The target was a bacterial GIY-YIG domain-containing protein with this sequence: MQNSWFYILKCSDDSFYCGCTSNLENRINEHKLGKFKGYTSARLPVKLVYSQEFSDIIDAISAERQIKKWSRKKKEALINGDFDLLHELAKCKNETASDNK

The starting design was an 87-residue minibinder with this sequence: MPRVVKDRSGEEHDAEEILELIRRVHREGGEEPRRKLREIKRRLGPAFRIFLRQLRSSSSPEAREVIRILHSARSFELAELLLAIFI

This is the structural model for those sequences.
């Protein structure tokens, strides 16, 4: 079984970073150590606030591509496990272009 | 709610059997039903996501029960299905 993860980090400036990986623990440790020059290394410390395991890496990549475009409210609803709110946010705001094209 | 779901090869899968498999994964949590769910998800591909969205919009008591199960997901197989509805 080849597992993959989608994850969300909360950065020091309160922003969210979305990524995916085949080895969650190692990837999070690398972010925490500042190994990747860029968004997260400029905003340390970071904290893992959401992760979802997938049985197929394609699904983890798709989750990353779609969810990183979500509004902050939708990301917060997902992080908090508030699926009733997430359903309402998806219904009231047609985020059209990404879901219905 | 559809009665069957067609996979990429055109083979039809009974919708009620898929729902019962989800219930088994939730109720029993054993490796065999979890493996079967991963296999059927793989076989159906995009059709499975479409089916789950149809299930979410259904008013049937069976559909509502399964959606509640997904909301309380205890395994990654159920949790990834729930997330697939929103992607």
């Amino acid at each position: 079984m080849q597992n993959s993860w989608f994850y969300i980090l909360k950065c020091s400036d309160d922003s969210f970073y979305c990524g995916c990986t085949s080895n969650l623990e190692n990837r999070i440790n690398e972010h925490k150590l500042g190994k990747f020059k860029g968004y997260t290394s400029a905003r340390l410390p970071v904290k893992l606030v959401y992760s979802q395991e997938f049985s197929d890496i394609i699904d983890a990549i798709s989750a990353e591509r779609q969810i990183k475009k979500w509004s902050r409210k939708k990301k917060e609803a997902l992080i908090n496990g508030d699926f009733d709110l997430l359903h309402e946010l998806a219904k009231c705001k047609n985020e059209t272009a990404s879901d219905n094209k | 709610m559809p009665r069957v779901v067609k996979d990429r090869s055109g083979e039809e899968h009974d919708a009620e059997e898929i729902l019962e498999l989800i219930r088994r994964v939730h109720r029993e949590g054993g490796e065999e039903p979890r493996r079967k769910l991963r296999e059927i998800k793989r076989r159906l591909g995009p059709a499975f996501r479409i089916f789950l969205r149809q299930l979410r919009s259904s008013s049937s008591p069976e559909a509502r029960e399964v959606i509640r199960i997904l909301h309380s997901a205890r395994s990654f197989e159920l949790a990834e299905l729930l997330l697939a509805i929103f992607i």

The site on the target combined a stretch of strand and loop, Gln52 to Ser55, with neighboring helices. It offered nonpolar surface at Phe54, Ile67, Trp70, Leu78, Phe83 and Leu86, along with the polar side chains of Asp59, Gln66 and His87. The binder met it mainly through helix 5 and the final residue beyond, with further contacts from helices 2, 3 and 4.

All structures and effects on binding described here were computed, not measured. Each mutant was made from, and compared with, the best design up to that point, called the reference.

## Mutant 1: F86V

Phe86, in helix 5 of the binder, rested against target Trp70, Leu86 and His87. With valine in its place, the mutant ranked worse than the starting design. It could not be placed reliably on the target, so its contacts were unknown. The short, branched side chain probably covered too little of the surface that the ring had occupied.

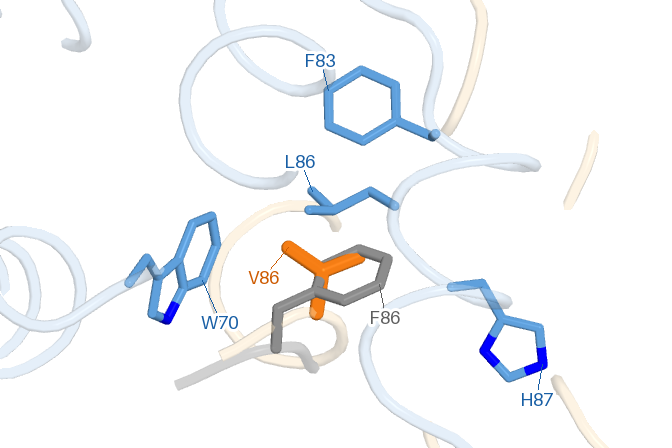
F86V is shown near target Trp70, Phe83, Leu86 and His87, with the old side chain gray, the new one orange and target residues blue. Throughout, dashed lines are the polar contacts of just the one model drawn; the discussion ignores those that don't recur across predictions.

## Mutant 2: E80D

Binder Glu80, also in helix 5, lay against target Phe54 and hydrogen-bonded to the backbone of Ser55, close to the like charge of Asp59. Shortening it to aspartate was disfavored by the calculation, and no dependable binding geometry emerged. Since the charge was unchanged, the likely problem was reach, although aspartate is also a poorer helix former.

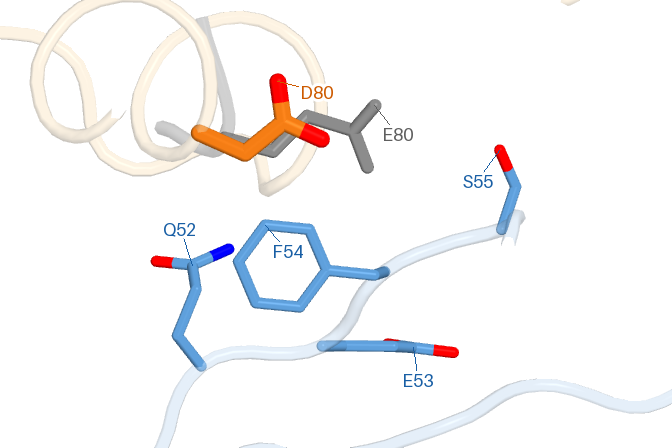
E80D is shown beside target Gln52, Glu53, Phe54 and Ser55.

## Mutant 3: F86M

Methionine replaced the binder's Phe86 ring, which touched target Trp70, Leu86 and His87. This mutant ranked far worse, and its position on the target was uncertain. Methionine is hydrophobic but flexible, which suggested that the site favored a flat, rigid shape as well as nonpolar character.

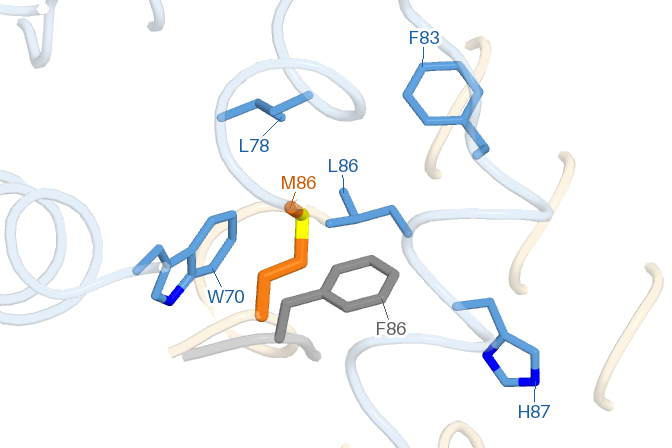
F86M is shown among target Trp70, Leu78, Phe83, Leu86 and His87.

## Mutant 4: K41R

Lys41, in binder helix 2, formed a salt bridge with target Asp59 and was exchanged for arginine. The mutant underperformed in silico. The model was too uncertain to show whether the salt bridge survived. Arginine kept the positive charge, but its broad guanidinium group may have fitted less well than the compact amine of lysine.

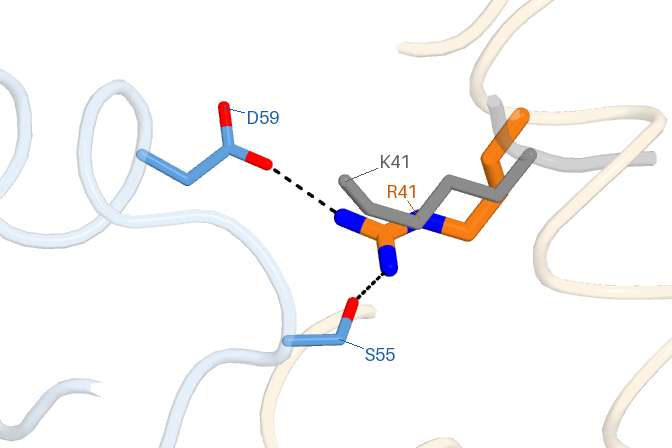
K41R is shown with target Ser55 and Asp59.

## Mutant 5: F86R

Arginine was substituted for binder Phe86, the partner of target Trp70, Leu86 and His87. The change was predicted to destabilize the complex greatly, and no trustworthy arrangement of the two proteins was found. A charged group would presumably pay heavily for shedding water against this largely nonpolar patch.

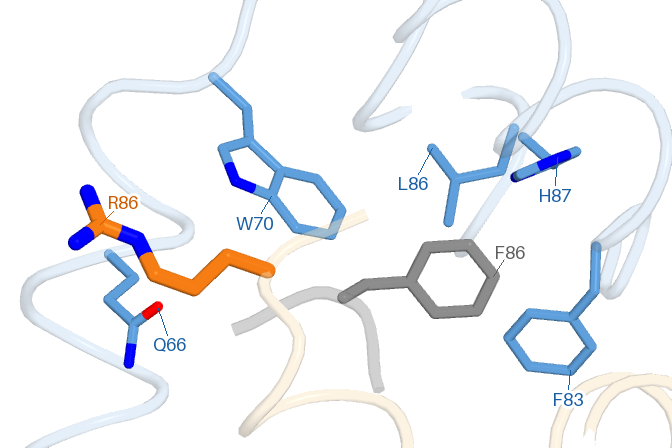
F86R is shown near target Gln66, Trp70, Phe83, Leu86 and His87.

## Mutant 6: R56A

Arg56, in binder helix 3, leaned on target His87 and was trimmed to alanine. The mutant ranked better and became the reference, so R56A was carried forward. Ala56 made no lasting contact with the target, so no new interaction at this position explained the gain. Alanine may have steadied the helix or relieved crowding around target His87, which binder His71 and Phe86 also engaged.

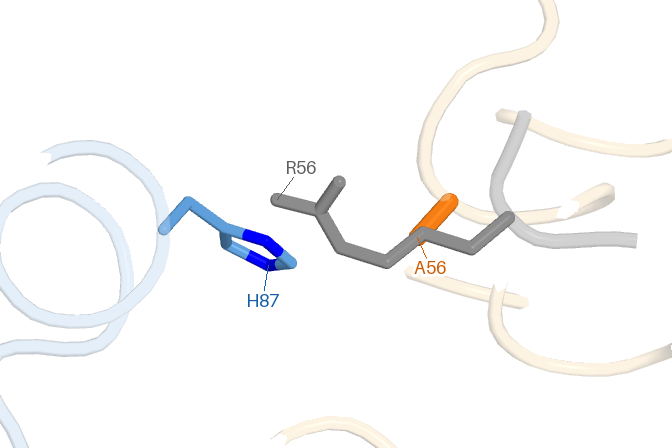
R56A is shown next to target His87.

## Mutant 7: I87T

In the new reference, the binder's terminal Ile87 nestled against target Ala63, Gln66, Ile67 and Trp70. Threonine at this position was strongly disfavored by the calculation, which gave no secure placement for the binder. Threonine is branched like isoleucine but smaller and polar, so it probably gave up hydrophobic contact while bringing a hydroxyl into unsuitable surroundings.

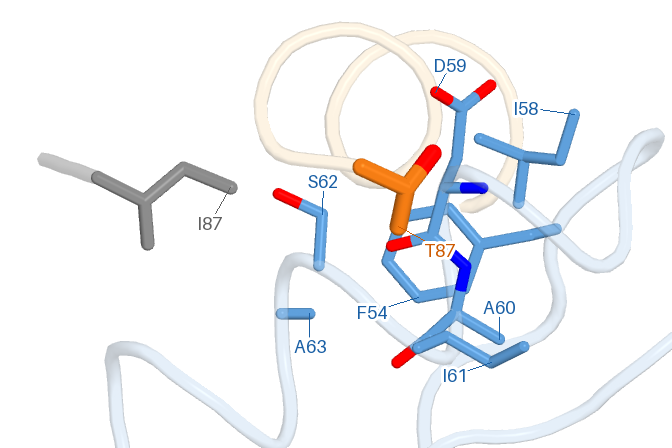
I87T is overlaid on the reference pose, with target residues including Phe54, Asp59, Ser62 and Ala63.

## Mutant 8: F86I

Binder Phe86, still in contact with target Trp70, Leu86 and His87, was changed to isoleucine. The mutant underperformed by a wide margin in silico, and its interface could not be defined. Like valine, isoleucine branches close to the backbone, and it probably could not reproduce the reach or broad face of the ring.

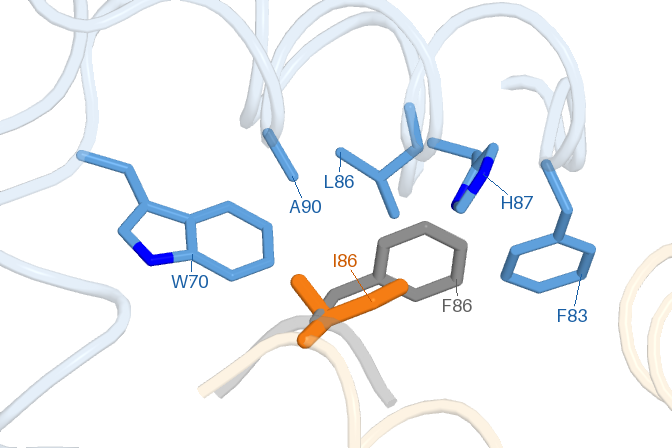
F86I is shown among target Trp70, Phe83, Leu86, His87 and Ala90.

## Mutant 9: F86R

Arginine again replaced binder Phe86 at target Trp70, Leu86 and His87, this time in a design carrying Ala56. It ranked far worse than the reference, once more without a reliable model of the complex. The agreement between the two backgrounds suggested that the penalty came from position 86 itself, whether or not binder Arg56 was present.

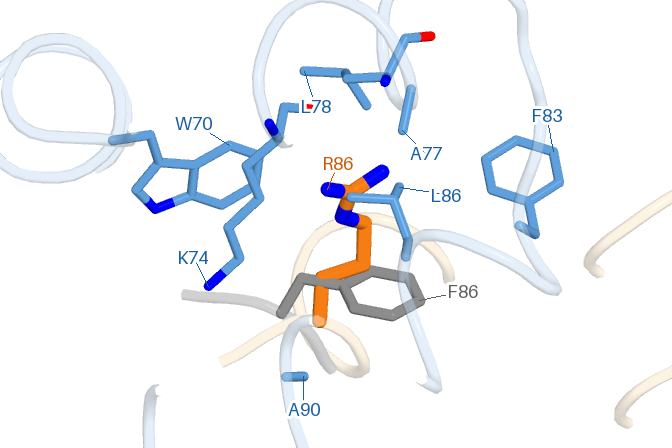
F86R is superimposed on the reference pose, with target residues including Trp70, Lys74, Leu78, Phe83 and Leu86.

## Mutant 10: F86W

Tryptophan put a larger ring system in place of binder Phe86, which lay on target Trp70, Leu86 and His87. The calculation strongly disfavored it and left the binding mode unresolved. Aromatic character alone was evidently insufficient. Together with the aliphatic and charged replacements, this result pointed to a space closely matched to the size and shape of phenylalanine.

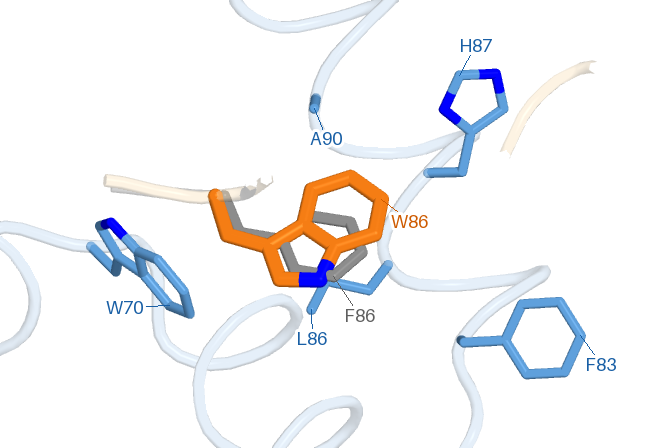
F86W is shown with target Trp70, Phe83, Leu86, His87 and Ala90.

## Mutant 11: E80W

In the current reference, binder Glu80 still touched target Phe54 and sat near Asp59, but lacked its earlier hydrogen bond to Ser55. Replacing it with tryptophan was predicted to destabilize the complex severely. No new contacts could be assigned with confidence. Any relief of charge repulsion was apparently outweighed, perhaps because the bulky indole did not fit beside the target strand.

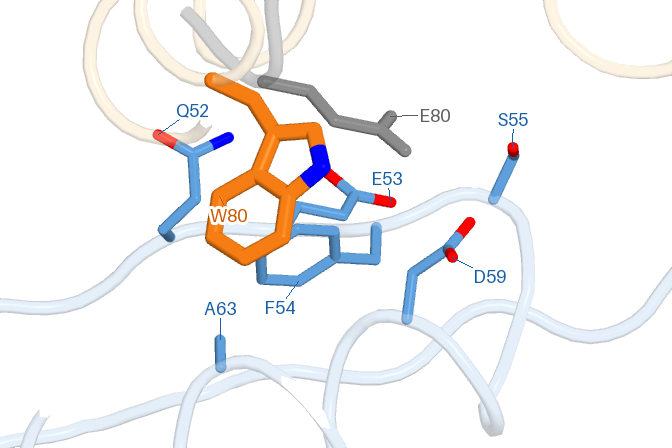
E80W is laid onto the reference pose, beside target Gln52 to Ser55, Asp59 and Ala63.

## Mutant 12: E80L

Leucine was next substituted for binder Glu80, beside target Phe54 and Asp59. The mutant ranked far worse, and its orientation on the target remained in doubt. Because leucine is moderate in size and suits a helix, bulk alone could not account for the results here. The aspartate, tryptophan and leucine mutants together implied that both the length and the polar tip of glutamate mattered.

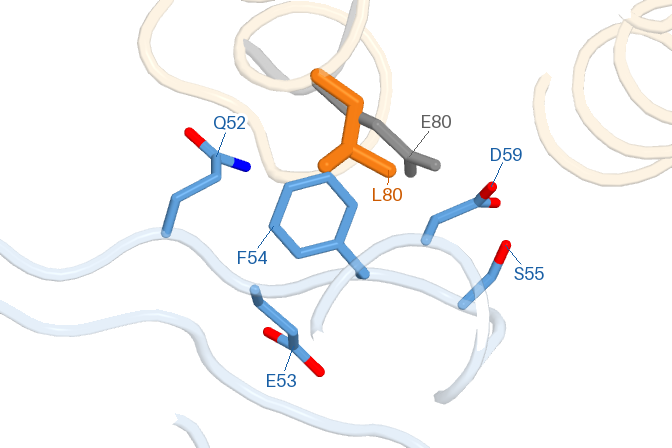
E80L is overlaid on the reference pose, near target Gln52 to Ser55 and Asp59.

## Mutant 13: A56Q

Binder Ala56, which had no persistent partner on the target, was lengthened to glutamine. This mutant underperformed the reference in silico, although Gln56 both touched target His87 and hydrogen-bonded to it. Arginine and glutamine had now each reached that histidine and each ranked below alanine. Holding a long, flexible side chain there may have cost more than the contact returned.

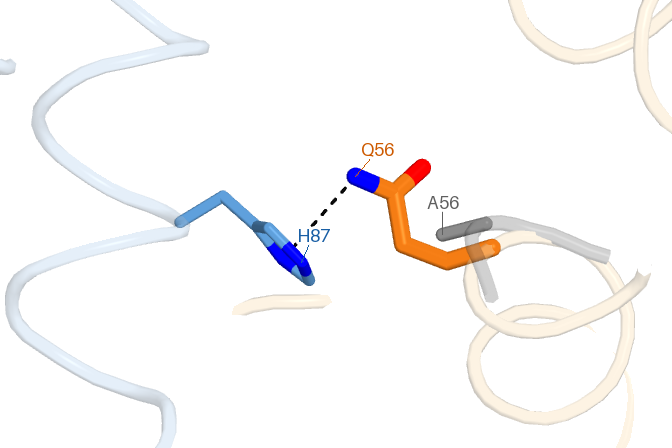
A56Q is shown beside target His87.

## Mutant 14: R38S

Arg38, in binder helix 2, rested on target Ser55 and was replaced by serine. The substitution was disfavored by the calculation. Ser38 kept no consistent contact with the target and was probably too short to reach its loop. The low helix propensity of serine may have added to the loss.

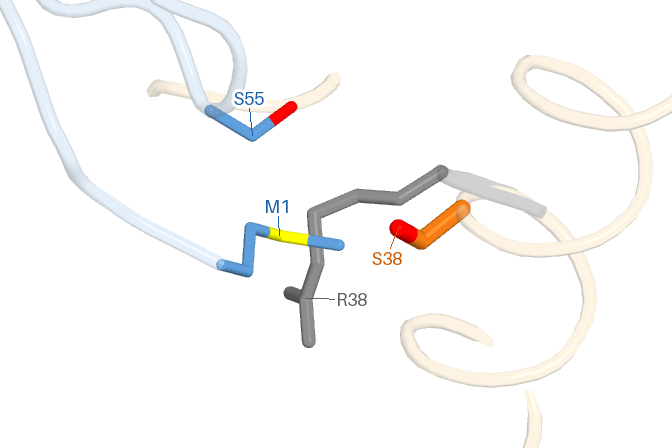
R38S is shown with target Met1 and Ser55.

## Mutant 15: L83K

Leu83, in binder helix 5, sat among target Gln52, Phe54, Ile67 and Leu78. With lysine there, the design ranked worse. The binder adopted a different pose, in which Lys83 touched target Phe54 and formed a salt bridge with Asp59. The charge was probably unsuited to the mostly hydrophobic pocket, and the new ion pair apparently did not repay the lost packing.

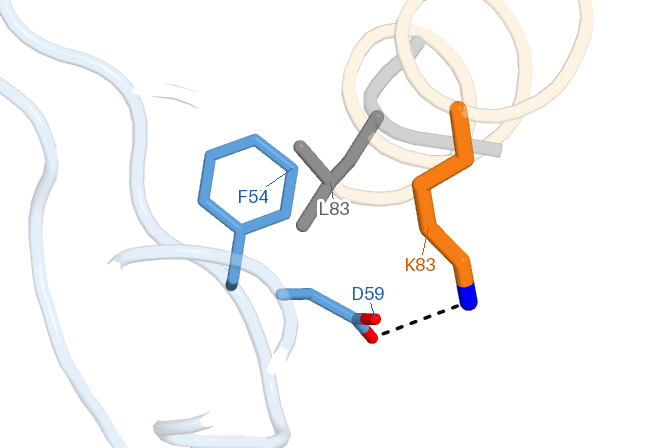
L83K is shown near target Phe54 and Asp59, with the reference binder laid onto the mutant's pose.

## Mutant 16: R38I

Isoleucine was substituted for binder Arg38, the helix 2 residue lying against target Ser55. The mutant outperformed the reference in silico and replaced it, carrying R38I+R56A forward. Ile38 preserved the contact with target Ser55, and binder Glu80 gained a hydrogen bond to that same serine. Isoleucine probably supplied the bulk that Ser38 had lacked, with less flexibility than arginine, and may have helped the target loop settle against Glu80.

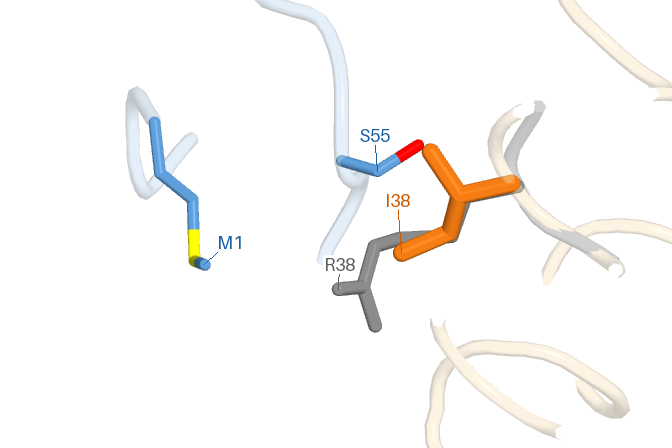
R38I is shown next to target Met1 and Ser55.

## Mutant 17: A79G

Ala79, in binder helix 5, only grazed target Gln52 and was reduced to glycine. The substitution was predicted to stabilize the complex and was kept. Gly79 made similarly faint contact with target Gln52, while farther along the chain binder Ile87 gained a backbone hydrogen bond to target Gln66. The local contacts did not explain the gain, and glycine usually weakens a helix. Removing the methyl group may have let helix 5 adjust enough to seat the end of the chain better.

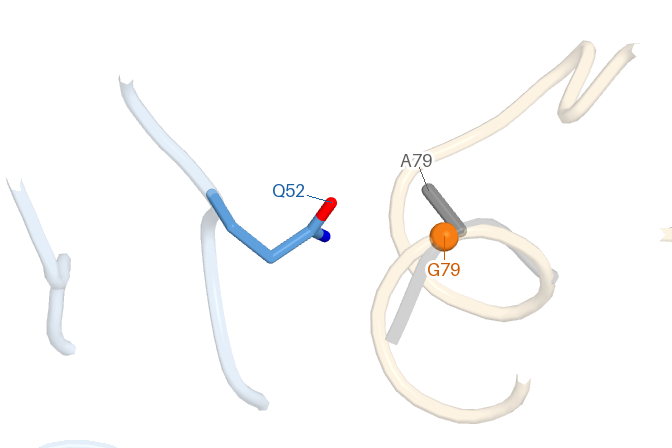
A79G is shown beside target Gln52.

## The resulting design

The best design was mutant 17, which carried R38I+R56A+A79G. It ranked far better than the starting design, and its interface was predicted with confidence.

Its sequence was: MPRVVKDRSGEEHDAEEILELIRRVHREGGEEPRRKLIEIKRRLGPAFRIFLRQLASSSSPEAREVIRILHSARSFELGELLLAIFI

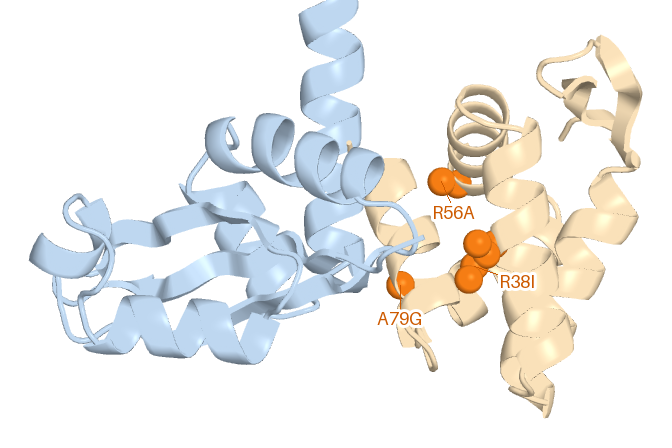
The whole final complex is shown with the target pale blue, the binder pale orange and the side chains changed by R38I+R56A+A79G as orange spheres.

## What the target favored

The predictions favored a hydrophobic core contributed by binder helix 5 and the chain end. Binder Leu83 lay against target Phe54, Ile67 and Leu78, binder Phe86 against target Trp70, Leu86 and His87, and binder Ile87 against target Ala63, Gln66 and Ile67. Phenylalanine outranked every alternative tried at position 86, whether smaller, more flexible, larger or charged. A charge at binder position 83 and a small polar residue at 87 were also disfavored.

Around this core, the calculations preferred polar side chains of a particular shape: glutamate at binder position 80 to hydrogen-bond with target Ser55, and lysine at 41 to pair with target Asp59. Even substitutions that preserved charge ranked worse. Binder Arg42 and Phe76 also met the target around Ser55, and binder His71 and Leu82 covered target Phe83, but these positions were not varied.

The predicted gains came at the margins of the interface, from isoleucine at binder position 38, alanine at 56 and, for less clear reasons, glycine at 79. The predictions argued against shrinking residue 38 until it lost touch with the target, and against extending a long polar side chain from residue 56 toward target His87. They favored keeping the closely fitted core and tuning its edges, and an added hydrogen bond or salt bridge did not by itself make a design rank better.